Mutating a minibinder against 6-carboxy-5,6,7,8-tetrahydropterin synthase

The target is 6-carboxy-5,6,7,8-tetrahydropterin synthase from bacterium HR15.

Target sequence: MVVEEGYMSYRIGKRFTFCASHQLEELPEGHPCRRLHGHTYQVEVVLAADKLDEAGMVVDFHQVKQWIEPLIQSRFDHRHLNDWLPQPTAERIAQVIYESLQAQLPAHIHCVEVRVWESDTSWASYVADAGIIPPKEVNR

Starting binder: GHHHEEEVREALREILRRLEESGGSEAVKEEAVDALERLADRYGLTNAELFSLGMDAAKPEEFLIFPEVMLRLRARRAQQ

Backbone model:
């Protein structure tokens, strides 16, 4: 991909919510997050495509729901995440959701980001790099 | 129809069991990608259909590595 040629694409985003508990057992003794605690998580997935379908969409938002909601309901929502995900930080949650979604997408659509909020103000994301920008212009 | 679904689920359960037993060794991941590709080709499954069936078949402890393996399969099939 040649990023300097003004590559254009369409993007859509969709948010989902789940509640889960976890313990961050690698934290130092005495840290409160070592204890069982929970969050209401918000998840945003961002999909991209170079062209739109016949209805003028990247893909129907209902289809995005169908790709993601079963995963959330079966593995995340109302779950203790440590039961299957080691060190279940927001970063690792974002990565699992990214990999799960990207694996299901048709070839012309790709996931560019999954962002996971643990609170209104704290988030982590897993992002696909679009490509390496060529070496910067050399100043004299 | 549903007449092949149990055969696919049984194959998926074995793939998932091996992934979990190995702790996700690179050799077993590659073995799993090969097996998943053959399964998808044999029964005419899309990546999304295969992912859904695998997620339904996986025990909690077996799910950790499955998305990564399916992502590798997607990349392989996109090259064909």

All structures and binding effects here come from computation, not from measurement.

Q: What happens to binding when the starting binder carries P60W+F63Y+L64M?

A: Binding probably deteriorates sharply. In the starting binder, Phe63 rests against target Leu71, Arg75 and Trp84, Leu64 meets target Pro86, and Pro60 grazes target Trp84. The mutant cannot be placed reliably on the target, so its contacts offer no explanation. The starting binder remains the parent, the design on which mutations are made.

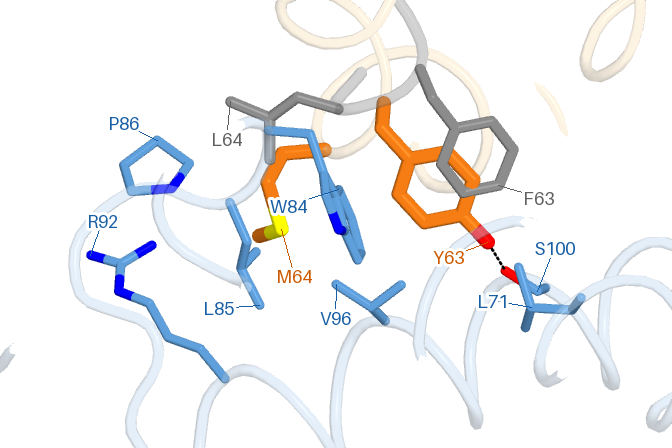
F63Y+L64M near target Leu71, Trp84 and Pro86, with old side chains gray, new ones orange and target residues blue. Here and below, any dashes link polar atoms that lie close in one sampled model; only those that persist from model to model count as bonds in the text.

Q: After A58W+E61F+M70V, how well does this binder bind?

A: Probably far less well than the parent. Binder Ala58, in a loop, makes a backbone hydrogen bond to target Arg75, while binder Glu61 and Met70 only brush the target. Two new aromatic rings may be hard to accommodate, but without a trustworthy model of the complex that is a guess.

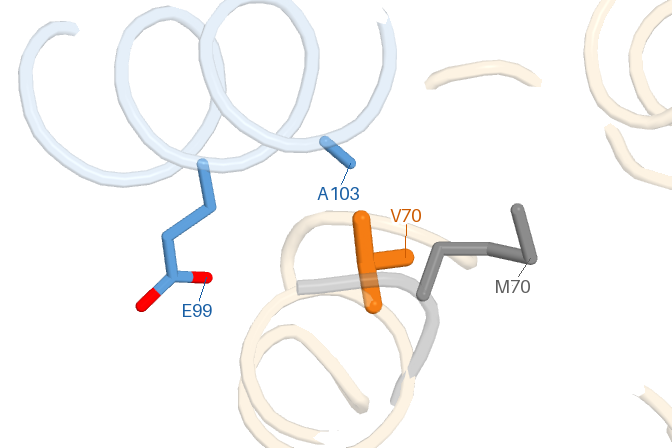
M70V near target Glu99 and Ala103, with the mutant laid onto the parent's pose.

Q: Good or bad for binding: A35E+S52Q?

A: Good, by prediction, and this mutant becomes the parent. Ser52, in the binder's third helix, has no lasting contact, whereas the longer glutamine reaches target Pro70 and hydrogen-bonds to target Gln104. Binder position 35 stays off the interface, so Q52 is the likelier source of the gain, though the two mutations are not tested apart.

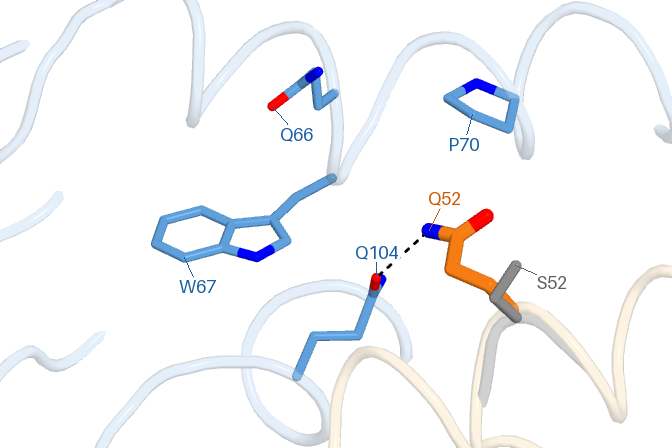
S52Q beside target Gln66, Trp67, Pro70 and Gln104.

Q: What happens to binding with A48E+F51L+L64F?

A: It probably deteriorates greatly. The parent's Ala48 and Phe51 both lie against target Gln104, and its Leu64 against target Pro86. The mutations add a charge, remove one ring and introduce another, all at contact positions. No dependable binding arrangement emerges, so the blame cannot be divided.

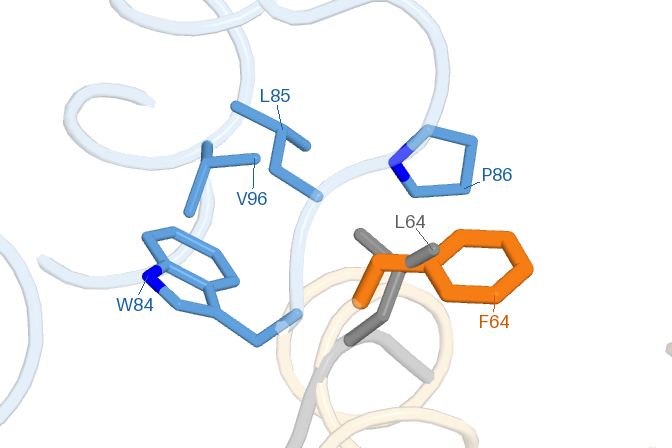
L64F beside target Trp84, Leu85, Pro86 and Val96.

Q: After F51L+E68A, how well does the binder bind?

A: Probably less well than before. Binder Phe51 covers target Ser100 and Gln104, but leucine keeps only Gln104, and the binder's Leu71 loses target Ala103. Binder position 68 merely skims target Glu99 either way, which suggests that the missing ring is the costlier change.

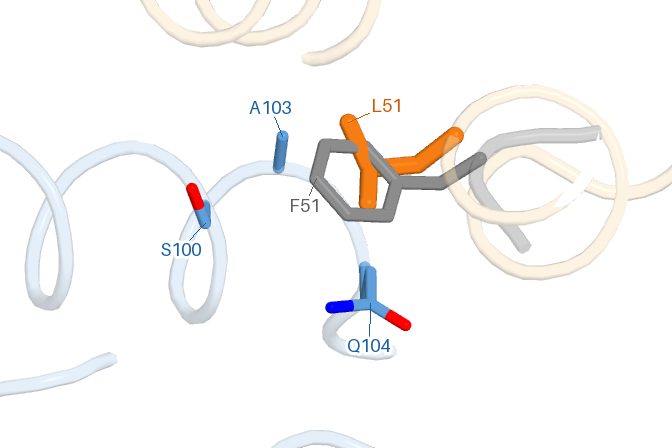
F51L beside target Ser100, Ala103 and Gln104.

Q: Good or bad for binding: A48V+L64V+P67M?

A: Very bad, the prediction says. Binder Val48 adds target Trp67, binder Met67 adds target Val96, and binder Val64 trades target Pro86 for Trp84. These contacts do not explain the drop, but they show that touching more of the target need not mean fitting it better.

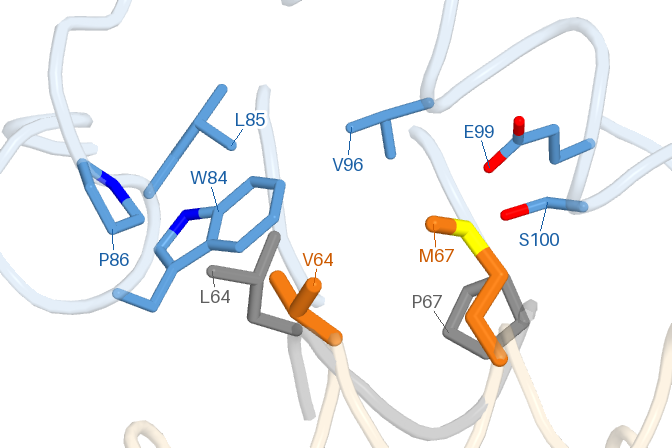
P67M+L64V near target Trp84, Pro86, Val96 and Glu99.

Q: What happens to binding when the binder carries Q52N+E68P?

A: It probably stays level, and the parent is kept. Shorter by one carbon, binder Asn52 loses the hydrogen bond to target Gln104 and hardly reaches target Pro70. New contacts may compensate: binder Pro68 meets target Glu137, and binder Leu64 meets target Leu85.

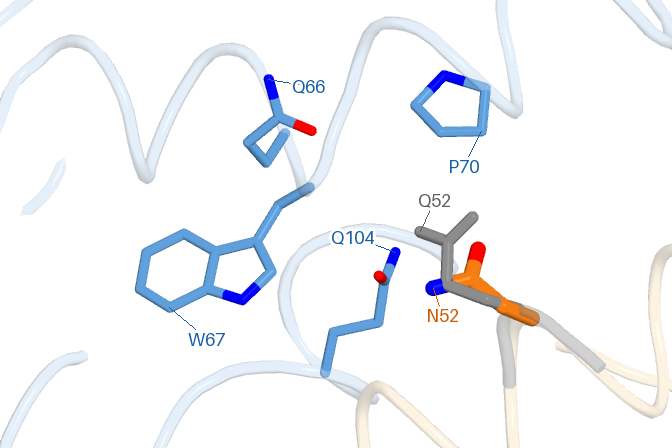
Q52N beside target Pro70 and Gln104.

Q: After D34S+M55L+P67V, how well does this binder bind?

A: Probably better, and it becomes the parent. Binder Leu55 keeps methionine's contacts with target Pro70 and Leu71 and the backbone hydrogen bond to target Arg75, and it also nestles against target Ser74 and Arg75. Binder Val67 keeps target Glu99 but gives up Ser100, while binder Ser34 is off the interface. Elsewhere, binder Leu64 shifts from target Pro86 to Trp84 and Leu85, and binder Arg74 loses target Gln102. Snugger nonpolar packing is a plausible cause, but no single mutation can claim it.

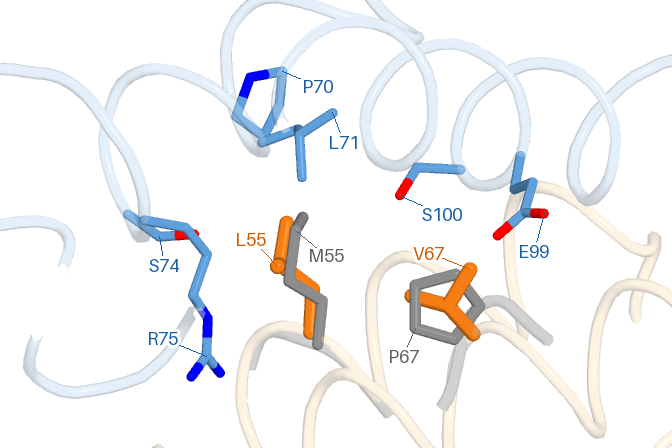
M55L+P67V near target Pro70, Leu71, Ser74, Arg75 and Glu99.

Q: Good or bad for binding: D41E+Q52F+L55M?

A: Probably neither, so the parent stays. Binder Phe52 still lies on target Pro70 but cannot form glutamine's hydrogen bonds to target Gln104 and the Trp67 backbone. Binder Met55 retains most of leucine's packing, and binder Glu41 makes no stable contact. A new hydrogen bond from binder Asn47 to the target's Leu105 backbone, with binder Ala78 meeting target Ala107, may offset the losses.

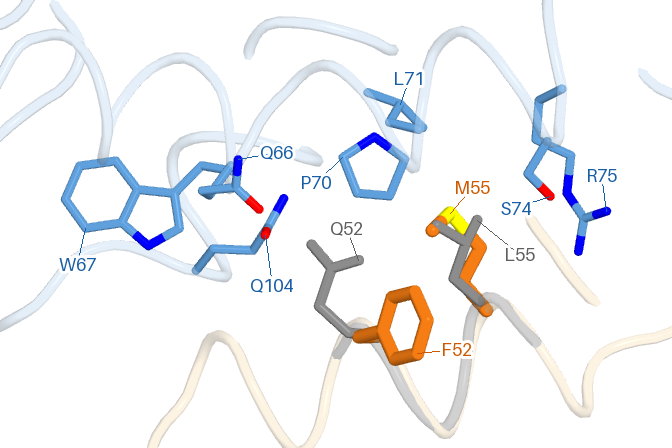
L55M+Q52F near target Trp67, Pro70, Arg75 and Gln104.

Q: What happens to binding with G1Q+E62Q?

A: It probably stays level, and neither mutation is kept. Neither binder position engages the target steadily, before or after. The bond from binder Asn47 to target Leu105 appears here too, so it seems to be worth little alone.

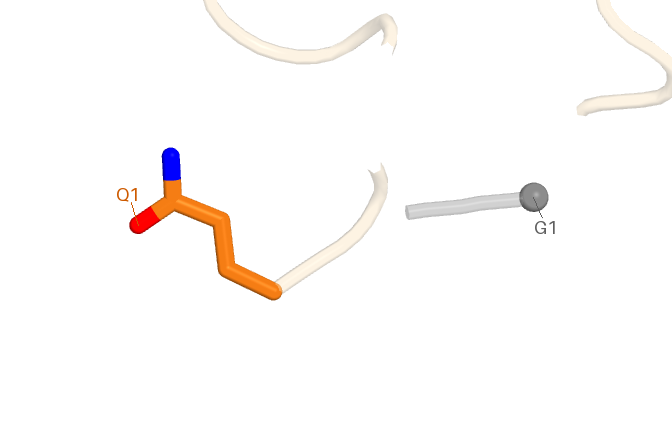
G1Q, with the parent laid onto the mutant's pose and no target residue close enough to draw.

Q: After F51H+L55Q+V67I, how well does the binder bind?

A: Probably less well. Binder His51 gains a hydrogen bond to target Ser100 but loses target Ala103. Binder Gln55 no longer packs against target Pro70, Ser74 or Arg75, while binder Ile67 adds target Ser100. The likely lesson is that a new hydrogen bond does not repay the loss of broad nonpolar contact.

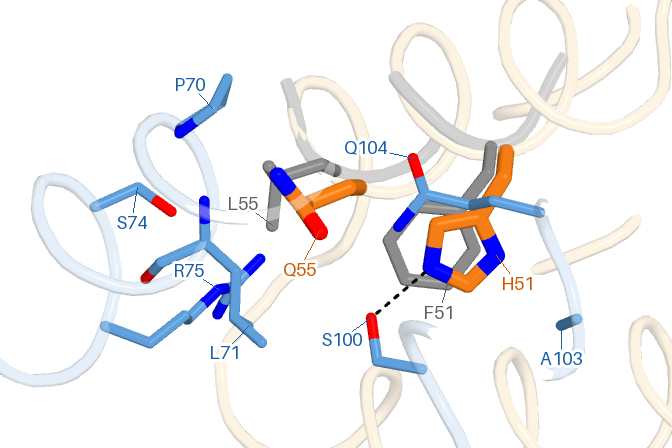
L55Q+F51H near target Pro70, Leu71, Ser100 and Ala103.

Q: Good or bad for binding: A48R+K59R?

A: Neither, as predicted, and the parent is unchanged. Binder Arg48 exchanges alanine's packing against target Gln104 for a bond between their backbones, and leans on target Trp67. Its long, flexible side chain evidently finds room. Binder position 59 only grazes target Arg75 with either residue.

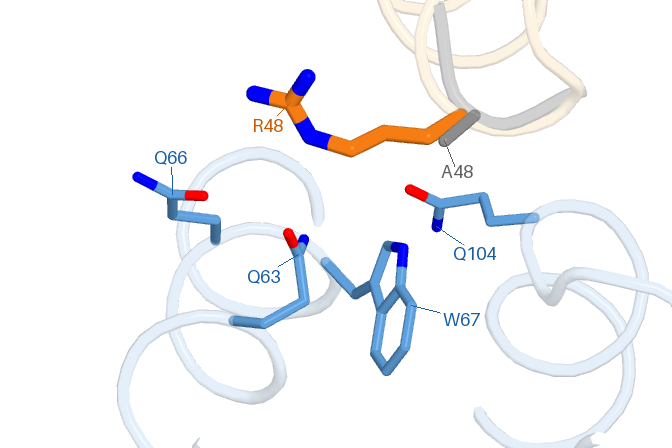
A48R beside target Gln63, Gln66, Trp67 and Gln104.

Q: What happens to binding when the binder carries F63W+L64E?

A: It probably deteriorates. Binder Trp63 keeps the same partners as phenylalanine. The parent's Leu64, however, sits on target Trp84, Leu85 and Val96, and glutamate holds none of them. A charged group is poorly suited to that greasy patch, making L64E the stronger suspect.

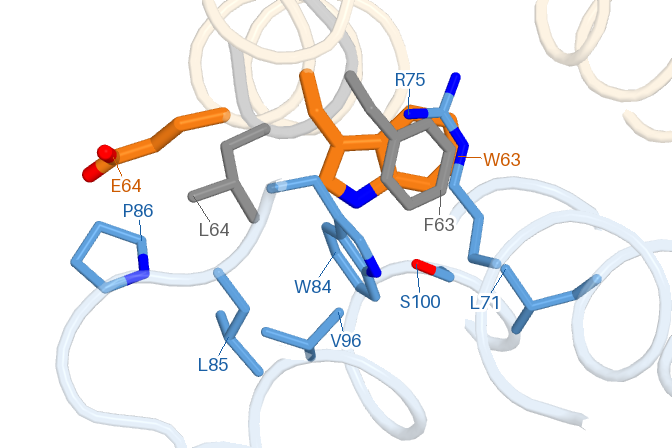
F63W+L64E near target Leu71, Trp84, Leu85 and Val96.

Q: After V28T+Q52N+R76F, how well does this binder bind?

A: Probably about as well as the parent, which is retained. Binder positions 28 and 76 stay out of the interface. Binder Asn52 again gives up glutamine's hydrogen bonding with no clear penalty, so those bonds appear dispensable in this parent.

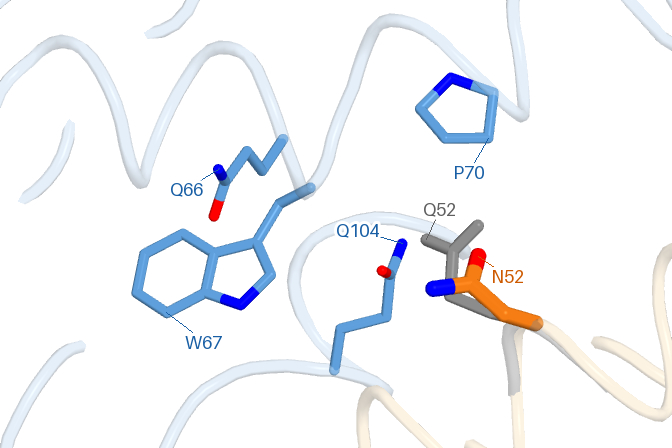
Q52N beside target Gln66, Trp67, Pro70 and Gln104.

Q: Good or bad for binding: Q52L+L55F+L64M?

A: Very bad, according to the prediction. Binder Leu52 keeps target Pro70 but loses the hydrogen bonds, and binder Ala48 slips off target Gln104. Binder Phe55 and Met64 touch the same residues as the leucines they replace. Since other mutants lose those bonds harmlessly, the contacts do not account for so large a fall. A poorer shape match at 55 or 64 is possible.

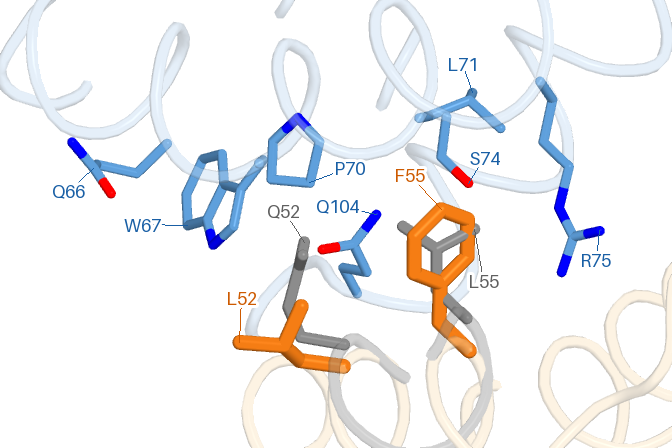
L55F+Q52L near target Pro70, Leu71, Arg75 and Gln104.

Q: What happens to binding with L55E+A58L+A78V?

A: It probably deteriorates. Binder Glu55 hydrogen-bonds to target Ser74 but forfeits all of leucine's packing, and binder positions 55 and 58 both lose their backbone bonds to target Arg75. Binder Val78 settles against target Ala107, apparently too little to make up for the loosened grip.

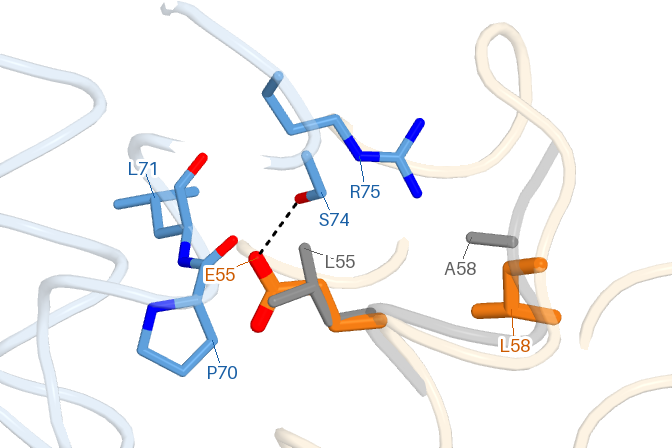
L55E+A58L near target Pro70, Leu71, Ser74 and Arg75.

The best design overall carries D34S+A35E+S52Q+M55L+P67V. It is predicted to bind far better than the starting binder, with a confidently modelled interface.

Final binder: GHHHEEEVREALREILRRLEESGGSEAVKEEAVSELERLADRYGLTNAELFQLGLDAAKPEEFLIFVEVMLRLRARRAQQ

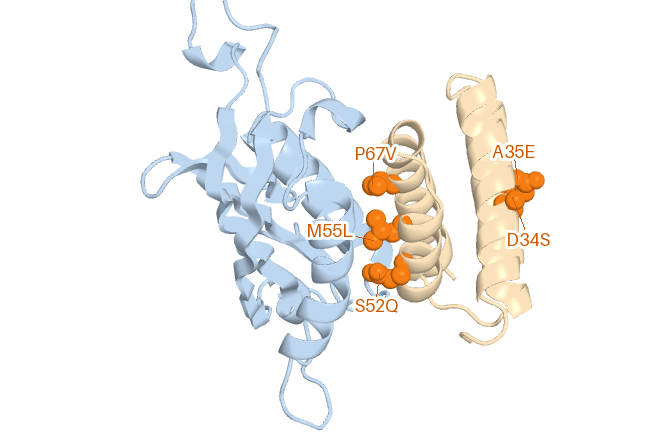
The final complex, with the target pale blue, the binder pale orange and side chains that differ from the start as orange spheres.

The predictions favor a largely nonpolar face on the binder's third and fourth helices. On the third, they favor phenylalanine at 51, over target Ser100, Ala103 and Gln104, and leucine or perhaps methionine at 55, against target Pro70, Leu71, Ser74 and Arg75. Glutamine suits binder position 52, though asparagine and phenylalanine are tolerated, and position 48 accepts alanine or arginine. In the following loop, binder Ala58 preserves a backbone bond to target Arg75.

On the fourth helix, the favored binder sets Phe63 against target Leu71, Arg75 and Trp84, Leu64 on target Trp84, Leu85 and Val96, and a compact Val67 by target Glu99. The binder's Leu71 covers target Glu99, Gln102 and Ala103, and its Arg74 bonds to the target backbone at Leu105, Pro106 and Ile109, though neither is tested by mutation.

The predictions argue against polar or charged side chains at binder position 55, against removing Phe51, and against replacing Phe63 or Leu64, even with similar residues. Because every mutant combines mutations, these preferences are inferences from recurring patterns.